The binder covered a surface of L-rhamnose mutarotase from Alteromonadales where β-strands meet neighbouring helices and a long loop near the C-terminus. Hydrophobic and charged side chains lie close together there.

Target sequence: MLKTHCLTLELNDDDELIALYEQYHQPGSVWPEVLVSIAGSGIEHMQIYRLGTLLVMVLQVNETFSFEAKALNDKNNPKVQEWERLMERFQKVASQDGETSKWQVMKPIFDLQNH

The starting point was a 72-residue minibinder with three helices and a C-terminal tail.

Starting sequence: QHPLLREFKRQMREAMKNDDPGERLEAARAILARSIAAVRREVKNPYDRSHIITSMEMFRAASLTGGYLNLI

The predicted pose of the binder on its target:
């Protein structure tokens, strides 16, 4: 059984930076080390959608996935860390006291399967 | 922010002040387990419950790594 998470992130409001962000995520453009990290983490499906400056990620994970394990593995992966630093050019990351996550988990409000 | 999530974050921040990595990990696991149990007992709405638990899991991951979880 897959668990679904939806997360959101704001991009900097700059048309040129938005276009470049999208180019980095095109087929063949995402660094192999990033794709390997995702494939090895229990993530079964990952999609990102954009409307204006708003990104929505739909993330579906299997039972082997944990946010802790993904974070630990990525912290110890220099190429993933380099990719994350590159992505910060595009992302409007709000610093909050004690808050370090860039993607914000969205609250579900309706699931047909609960009815 | 739900009070159980607020209290969870407070306990996590306090636990991360310990200089021993093993004690930090043990405390972080214990805090999460107790907090999830409390959420399951006290939060009846399944959407609220899911959101709070996922928020706890993400906050713990960030606390233990001292960094951001960017996913991609």
């Amino acid at each position: 059984m897959l668990k679904t998470h939806c997360l959101t992130l704001e991009l900097n409001d700059d048309d040129e930076l938005i276009a470049l962000y999208e180019q980095y995520h095109q087929p063949g453009s995402v660094w192999p080390e990033v794709l390997v990290s995702i494939a090895g983490s229990g993530i079964e499906h990952m999609q990102i959608y954009r409307l204006g400056t708003l990104l929505v990620m739909v993330l579906q994970v299997n039972e082997t996935f944990s946010f802790e394990a993904k974070a630990l593995n990525d912290k110890n992966n220099p190429k993933v860390q380099e990719w994350e630093r590159l992505m910060e050019r595009f992302q409007k990351v709000a610093s909050q006291d004690g808050e370090t996550s860039k993607w914000q988990v969205m609250k579900p409000i309706f699931d047909l399967q609960n009815h | 922010q739900h009070p159980l999530l607020r209290e969870f974050k407070r306990q996590m921040r306090e636990a991360m002040k310990n200089d021993d990595p093993g004690e930090r990990l043990e405390a972080a696991r214990a805090i999460l387990a107790r907090s999830i149990a409390a959420v399951r007992r006290e939060v009846k709405n399944p959407y609220d419950r899911s959101h709070i638990i996922t928020s706890m899991e993400m906050f713990r991951a960030a606390s233990l790594t001292g960094g951001y979880l960017n996913l991609i």

Every structure and every effect on binding described here came from computation, with no experimental measurement behind it. Each swap or set of swaps was made on the working design, meaning the best one up to that point.

## Design 1: D48L

The D48L variant was predicted to bind less strongly than the starting design. Binder Asp48, early in helix 3, had formed a salt bridge with target Lys107, whereas leucine only grazed that lysine. Losing the charge pair was the likely cost, and the aspartate stayed.

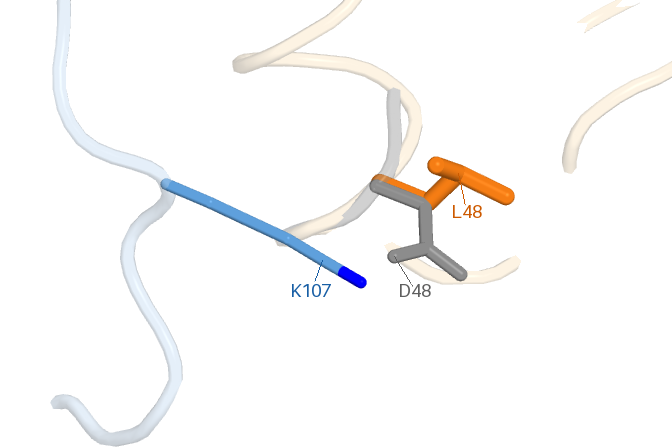
D48L beside target Lys107, with the old side chain in gray, the new one in orange and the target in blue. Here and below, any dashes link polar atoms that lie close in one sampled model; the text follows the consensus of the predictions, so the two can differ.

## Design 2: Y47W

Relative to the working design, Y47W was expected to bind far worse. Binder Tyr47, in helix 3, had lain along target Pro108, Ile109, Phe110 and Asp111, hydrogen bonding to the Asp111 backbone and to target Asn114. Tryptophan lost the hydrogen bonds and the Ile109 contact, and binder Leu71 came away from target Leu7. A larger ring without a hydroxyl apparently could not reproduce tyrosine's fit against this loop.

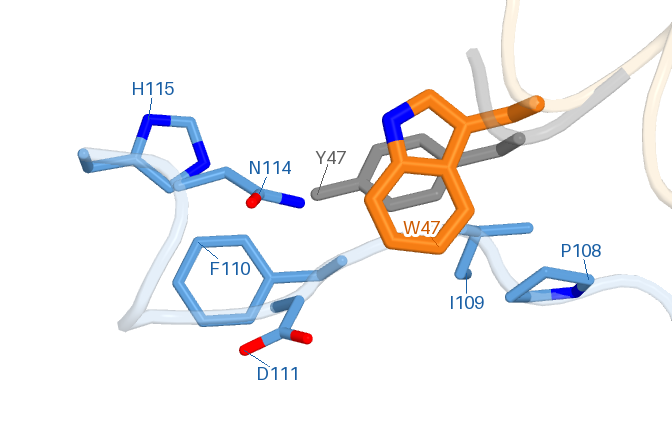
Y47W with target Pro108, Ile109, Phe110, Asp111 and Asn114.

## Design 3: A61V

The predicted effect of A61V was much weaker binding. Either side chain at this helix 3 position touched target Phe67 and Glu68, but with valine, binder Thr54, Met58 and Leu64 lost their contacts with target His5, Leu7 and Glu68, respectively. This suggested a tight spot where extra bulk propped the helix away from the surface.

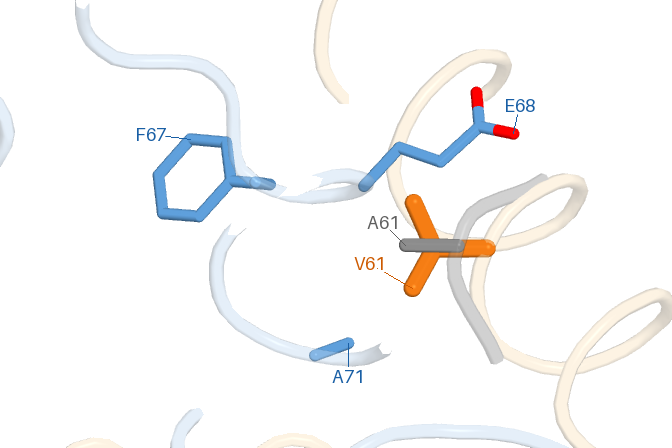
A61V facing target Phe67, Glu68 and Ala71.

## Design 4: S50E

S50E was predicted to be an improvement. Binder Ser50, in helix 3, had made no lasting contact, while the longer glutamate reached target Lys3 and Pro108. Both its reach and its negative charge near the lysine plausibly helped. The swap joined the working design.

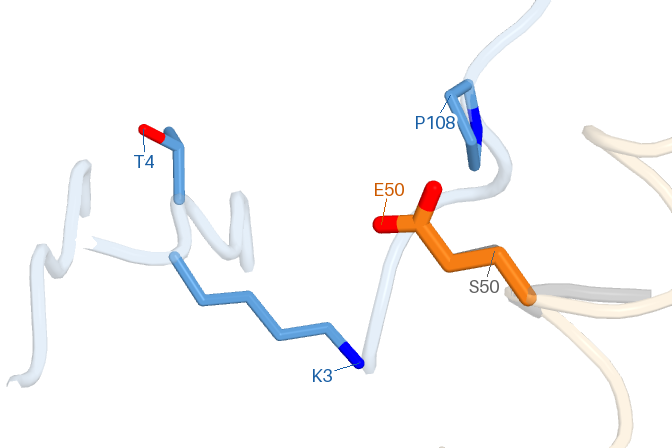
S50E near target Lys3, Thr4 and Pro108.

## Design 5: D48P/E50D/F59P

Predicted binding after D48P/E50D/F59P was far weaker, and the binder could no longer be placed reliably. Its Asp48 had paired with target Lys107, its Glu50 had reached target Lys3 and Pro108, and its Phe59 had touched target Glu99. Proline cannot donate a backbone hydrogen bond, so the new prolines may have distorted helix 3, although no single swap could be blamed.

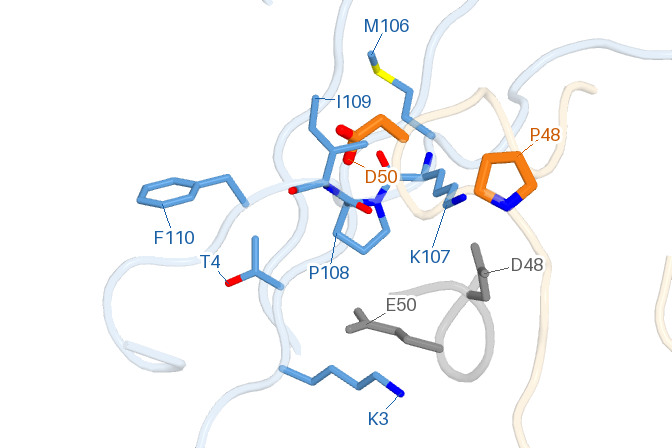
E50D and D48P, laid onto the earlier design's pose, near target Lys3, Lys107 and Pro108.

## Design 6: T65V

Owing to T65V, the complex was predicted to strengthen. Binder Thr65, late in helix 3, had rested against target Ala71, Leu72 and Lys75. Valine kept those neighbours, though the backbone hydrogen bond to Lys75 disappeared. A methyl in place of a hydroxyl probably suited this largely nonpolar patch.

Elsewhere, binder Arg13 replaced binder Phe59 against target Glu99. Binder Tyr68 gained a hydrogen bond to target Thr100, while binder Asn70 lost one to target Lys102. T65V was carried forward.

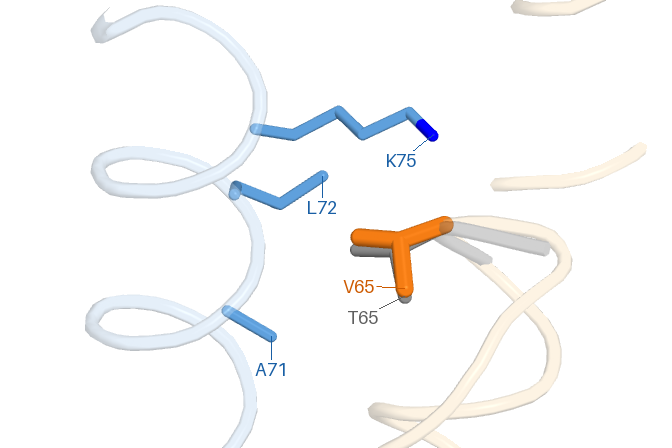
T65V against target Ala71, Leu72 and Lys75.

## Design 7: L64F

The L64F variant was expected to bind less strongly. Phenylalanine met target Glu68 from helix 3 just as leucine had, and binder Arg13 no longer lay against target Glu99. The larger ring found no new partner, but the contacts offered no clear cause for the decline.

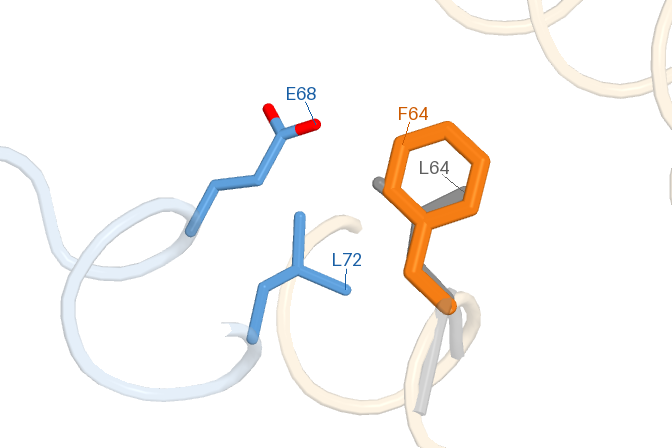
L64F beside target Glu68 and Leu72.

## Design 8: R13E

Compared with the working design, R13E was predicted to bind worse. Binder Arg13, in helix 1, had formed a salt bridge with target Glu99, and glutamate made no stable contact in its place. Binder Lys9 also drew back from Glu99, and binder Tyr68 lost its hydrogen bond to target Thr100. Repulsion between the new carboxylate and Glu99 was a reasonable explanation.

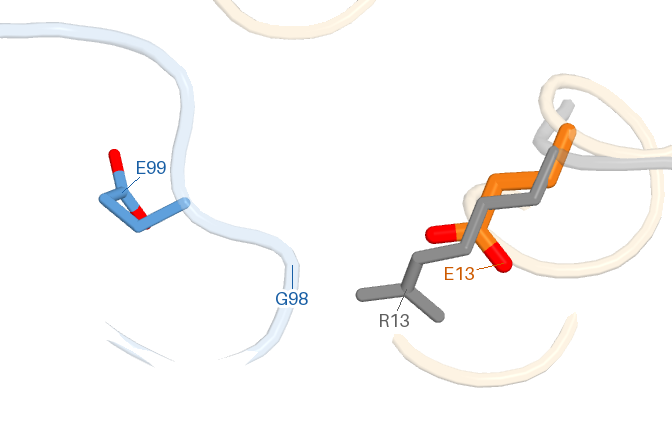
R13E near target Gly98 and Glu99.

## Design 9: I72K

The computed effect of I72K was a large loss of binding, with no dependable model of the complex. Ile72, the binder's last residue, had nestled among target Val34, Ile38 and Met46. Burying a charged lysine among these hydrophobic side chains was presumably too costly.

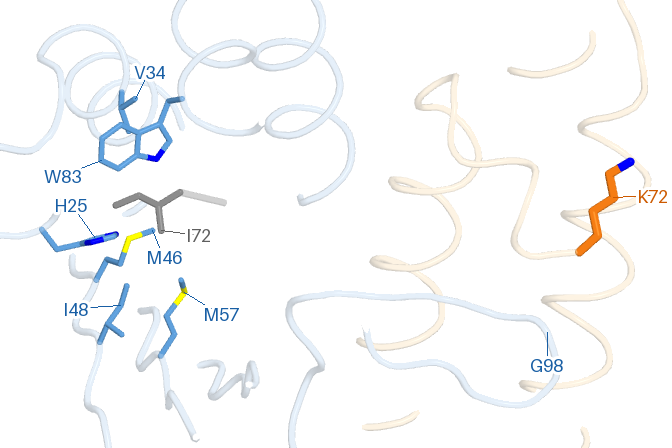
I72K, laid onto the earlier design's pose, among target His25, Val34, Met46, Ile48 and Trp83.

## Design 10: Y68R

Y68R was predicted to be a setback. In the binder's tail, Tyr68 had spread across target Val93, Thr100, Ser101 and Lys102 and hydrogen bonded to Thr100. Arginine found a salt bridge with target Glu88, but of the old partners it kept only Lys102, which shares its charge. The new bridge apparently did not repay the lost ring contacts and the repulsion.

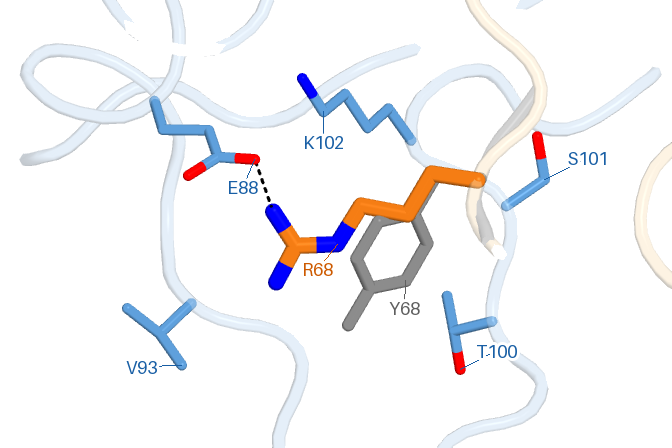
Y68R with target Glu88, Val93, Thr100, Ser101 and Lys102.

## Design 11: H51Y/S55N/R60G

Binding after H51Y/S55N/R60G was predicted to be far stronger. All three swaps lay in helix 3. Binder Tyr51 kept histidine's contacts with target Val105 and Lys107 and added target Met106, while binder Asn55 only brushed Val105, as serine had. R60G removed a salt bridge to target Glu68, and Arg29 from binder helix 2 settled against that glutamate.

The larger ring or the rearrangement around Glu68 could have helped, but this design alone did not separate the swaps. All three entered the working design.

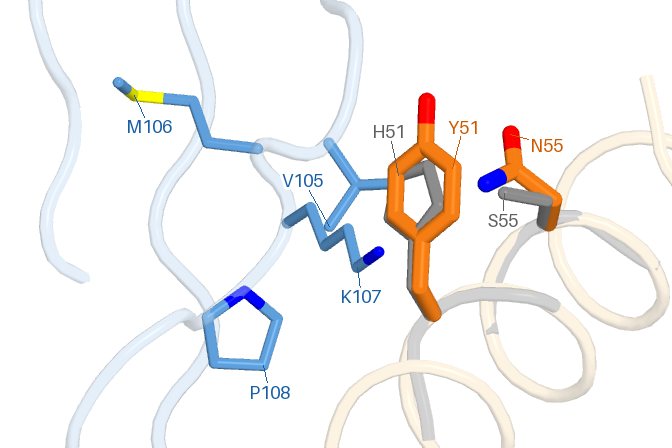
H51Y and S55N alongside target Val105, Met106, Lys107 and Pro108.

## Design 12: M58I

With M58I, the modelled complex held about as well as before. Binder Met58, midway along helix 3, had touched target Leu7, Phe67 and Val105. The shorter isoleucine missed Leu7, but binder Leu71 picked up target Leu7 and Leu59, and binder Leu69 reached target Trp103. The tail may thus have compensated. Methionine was retained.

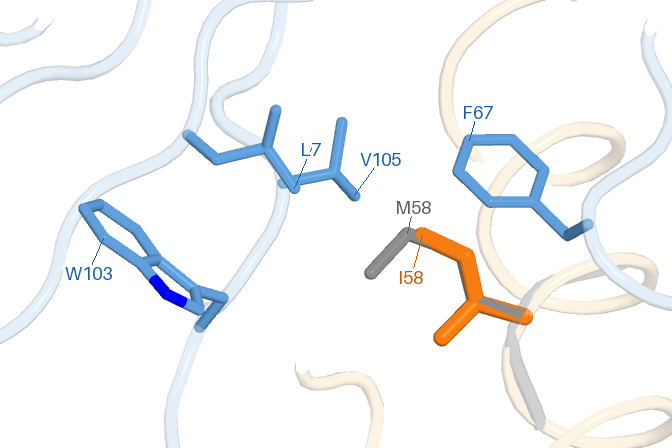
M58I among target Leu7, Phe67, Trp103 and Val105.

## Design 13: R29L

The R29L variant was predicted to bind less tightly. Binder Arg29 had reached from helix 2 to form a salt bridge with target Glu68, while leucine made no sustained contact. Binder Ala61 gained a contact with Glu68 but could not balance its charge. With binder Arg60 already gone, the swap probably deprived Glu68 of its remaining positive partner.

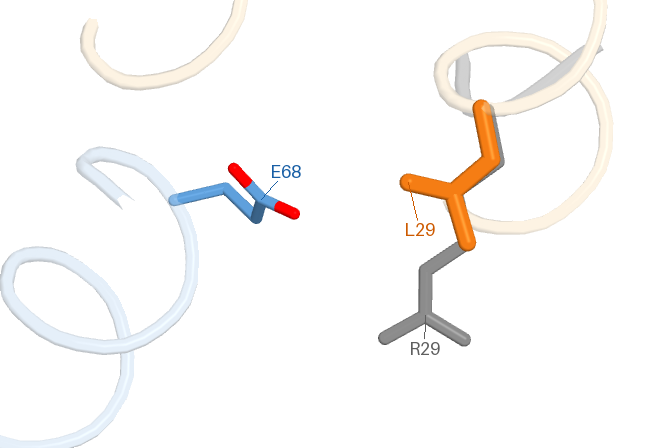
R29L opposite target Glu68.

## Design 14: R13M

Relative to the working design, R13M was expected to bind about the same. Methionine gave up the salt bridge from helix 1 to target Glu99 and found no steady replacement. That bridge therefore seemed dispensable, which pointed to the added negative charge as the trouble with R13E. The working design kept arginine.

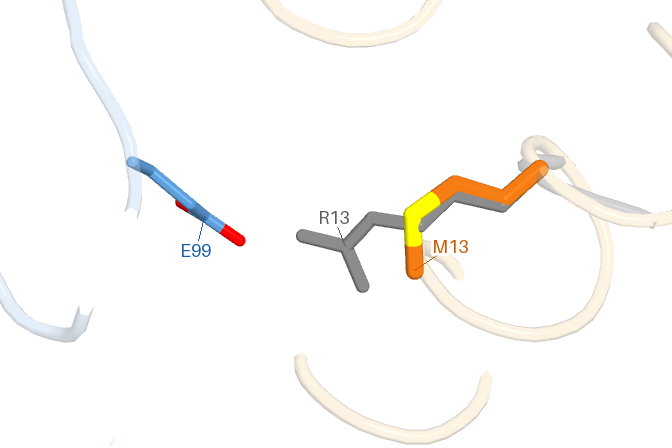
R13M opposite target Glu99.

## Design 15: Y51H

The predicted effect of Y51H was neither stronger nor weaker binding. Restoring histidine in helix 3 lost the contact with target Met106, preserved those with target Val105 and Lys107, and added a hydrogen bond to the Val105 backbone. Since either ring served, the gain in design 11 probably owed more to S55N, R60G or both. Tyrosine remained in place.

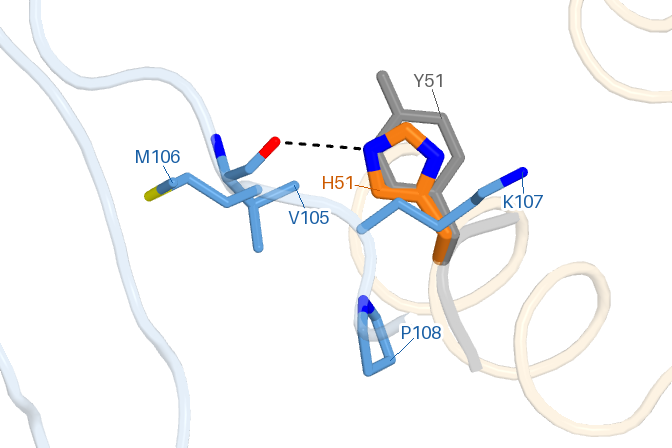
Y51H alongside target Val105, Met106, Lys107 and Pro108.

## Design 16: Y47I/E50I/N70Y

Y47I/E50I/N70Y was predicted to be a major setback. Of tyrosine's broad contacts and hydrogen bonds, binder Ile47 kept only a contact with target Pro108. Binder Ile50 lost glutamate's hold on Pro108 and its salt bridge to target Lys3. In the tail, binder Tyr70 traded a hydrogen bond with target Glu84 for one with target Glu88 and touched target Lys102. The helix 3 losses looked the likelier cause, though the swaps were not tested separately.

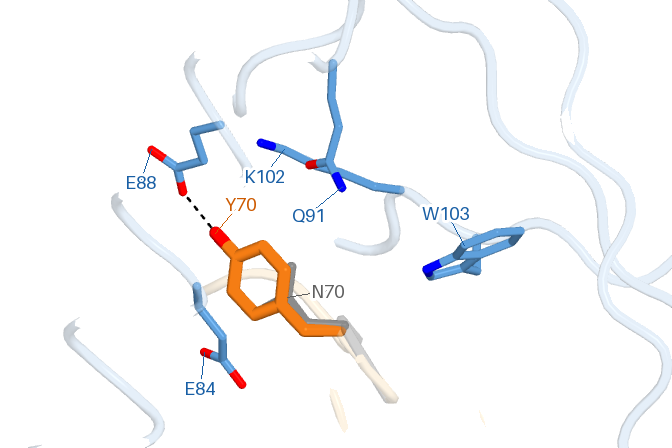
N70Y near target Glu84, Glu88, Lys102 and Trp103.

## Design 17: D48Y/Y51E/N70I

Computed binding after D48Y/Y51E/N70I was weaker. In helix 3, binder Tyr48 merely skimmed target Lys107, giving up the salt bridge as leucine had in design 1. Binder Glu51 touched Lys107 but left target Val105 and Met106. In the tail, binder Ile70 lay against target Val80 and Glu84, without the earlier hydrogen bonds to Glu84 and target Trp103. Any of these losses could have contributed.

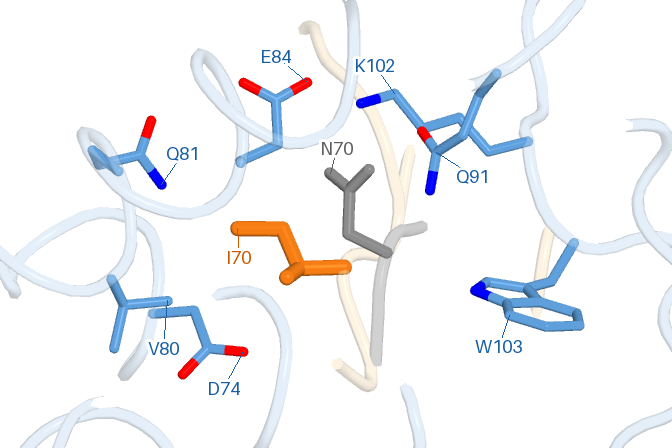
N70I near target Val80, Glu84, Lys102 and Trp103.

## Design 18: L25F/E50K/L71F

Owing to L25F/E50K/L71F, the complex was expected to weaken. Binder Phe25, in helix 2, leaned on target Glu68, while binder Arg29 lost its close contact there. Binder Lys50 hydrogen bonded to the backbone of target Thr4 but forfeited the salt bridge with target Lys3. In the tail, binder Phe71 added target Leu59 and Trp103 as neighbours and lost a backbone hydrogen bond to target Lys70. The disturbed polar contacts may together have outweighed the added aromatic ones.

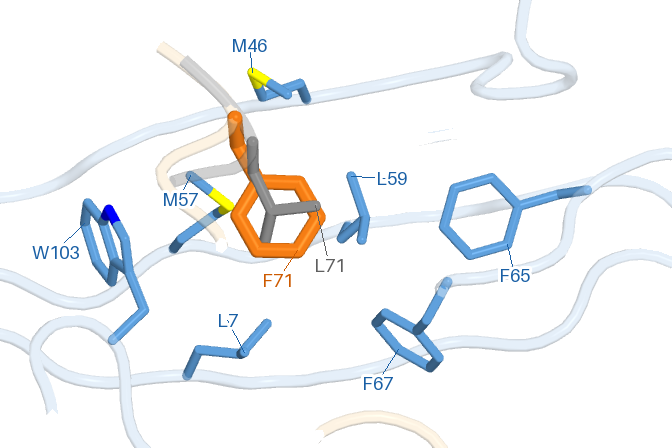
L71F among target Leu7, Met57, Leu59, Phe67 and Trp103.

## Design 19: Y47S/L64Y/N70D

The Y47S/L64Y/N70D variant was predicted to bind less strongly. Binder Ser47 scarcely reached target Pro108 and lost tyrosine's other contacts, while binder Tyr64 met target Leu72 instead of target Glu68. Binder Asp70 gained a salt bridge with target Lys102 but put a negative charge beside target Glu84, formerly a hydrogen bond partner. The result fitted the other losses of binder Tyr47, although its share was not isolated.

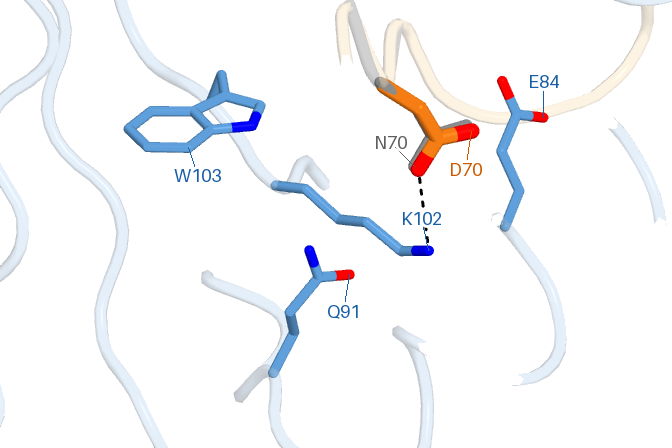
N70D near target Glu84, Gln91, Lys102 and Trp103.

## The final design

Design 11 was the best overall, carrying S50E/H51Y/S55N/R60G/T65V. It was predicted to bind far better than the starting design, and its interface was modelled with confidence.

Final sequence: QHPLLREFKRQMREAMKNDDPGERLEAARAILARSIAAVRREVKNPYDREYIITNMEMFGAASLVGGYLNLI

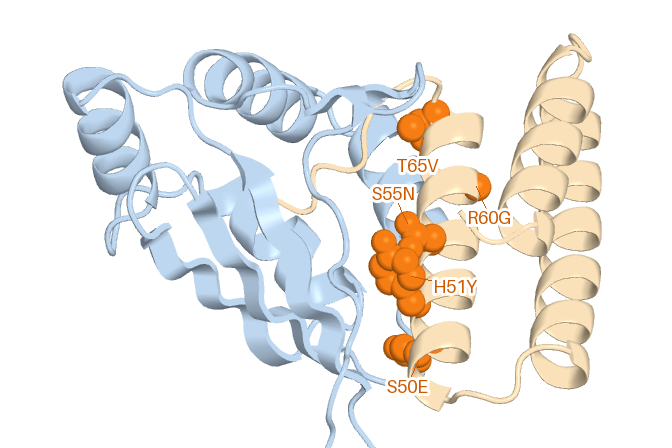
The whole final complex, with the target in pale blue, the binder in pale orange and the side chains changed from the start as orange spheres.

## What this target wants from a binder

The predictions favored an interface carried by binder helix 3 and the tail. Early in that helix, they favored tyrosine at position 47, with its ring and hydrogen bonds along the target's C-terminal loop. Acidic residues at binder positions 48 and 50 complemented target Lys107 and Lys3, and position 51 accepted histidine or tyrosine. Around target Phe67, binder Thr54 sat with a hydrophobic residue at 58, either methionine or isoleucine, and a small alanine at 61. Further along the helix, leucine fared better than phenylalanine at 64, and valine better than threonine at 65. Binder Asn55 and Gly60 came with the largest gain, though their separate roles remained unresolved.

In the binder's tail, the predictions favored tyrosine over arginine at 68 and a hydrophobic isoleucine at 72. Binder Asn70 and Leu71 were changed only in combinations, so their requirements were less certain. Arginine at binder position 29 was favored as a partner for target Glu68, whereas position 13 could be positive or neutral.

The changes to avoid, by these predictions, were replacing binder Tyr47, adding bulk at 61, putting a charged side chain at 72 and, probably, introducing prolines into helix 3. They also argued against leaving target Lys107 or Glu68 without an opposite charge, or facing target Glu99 with another acid.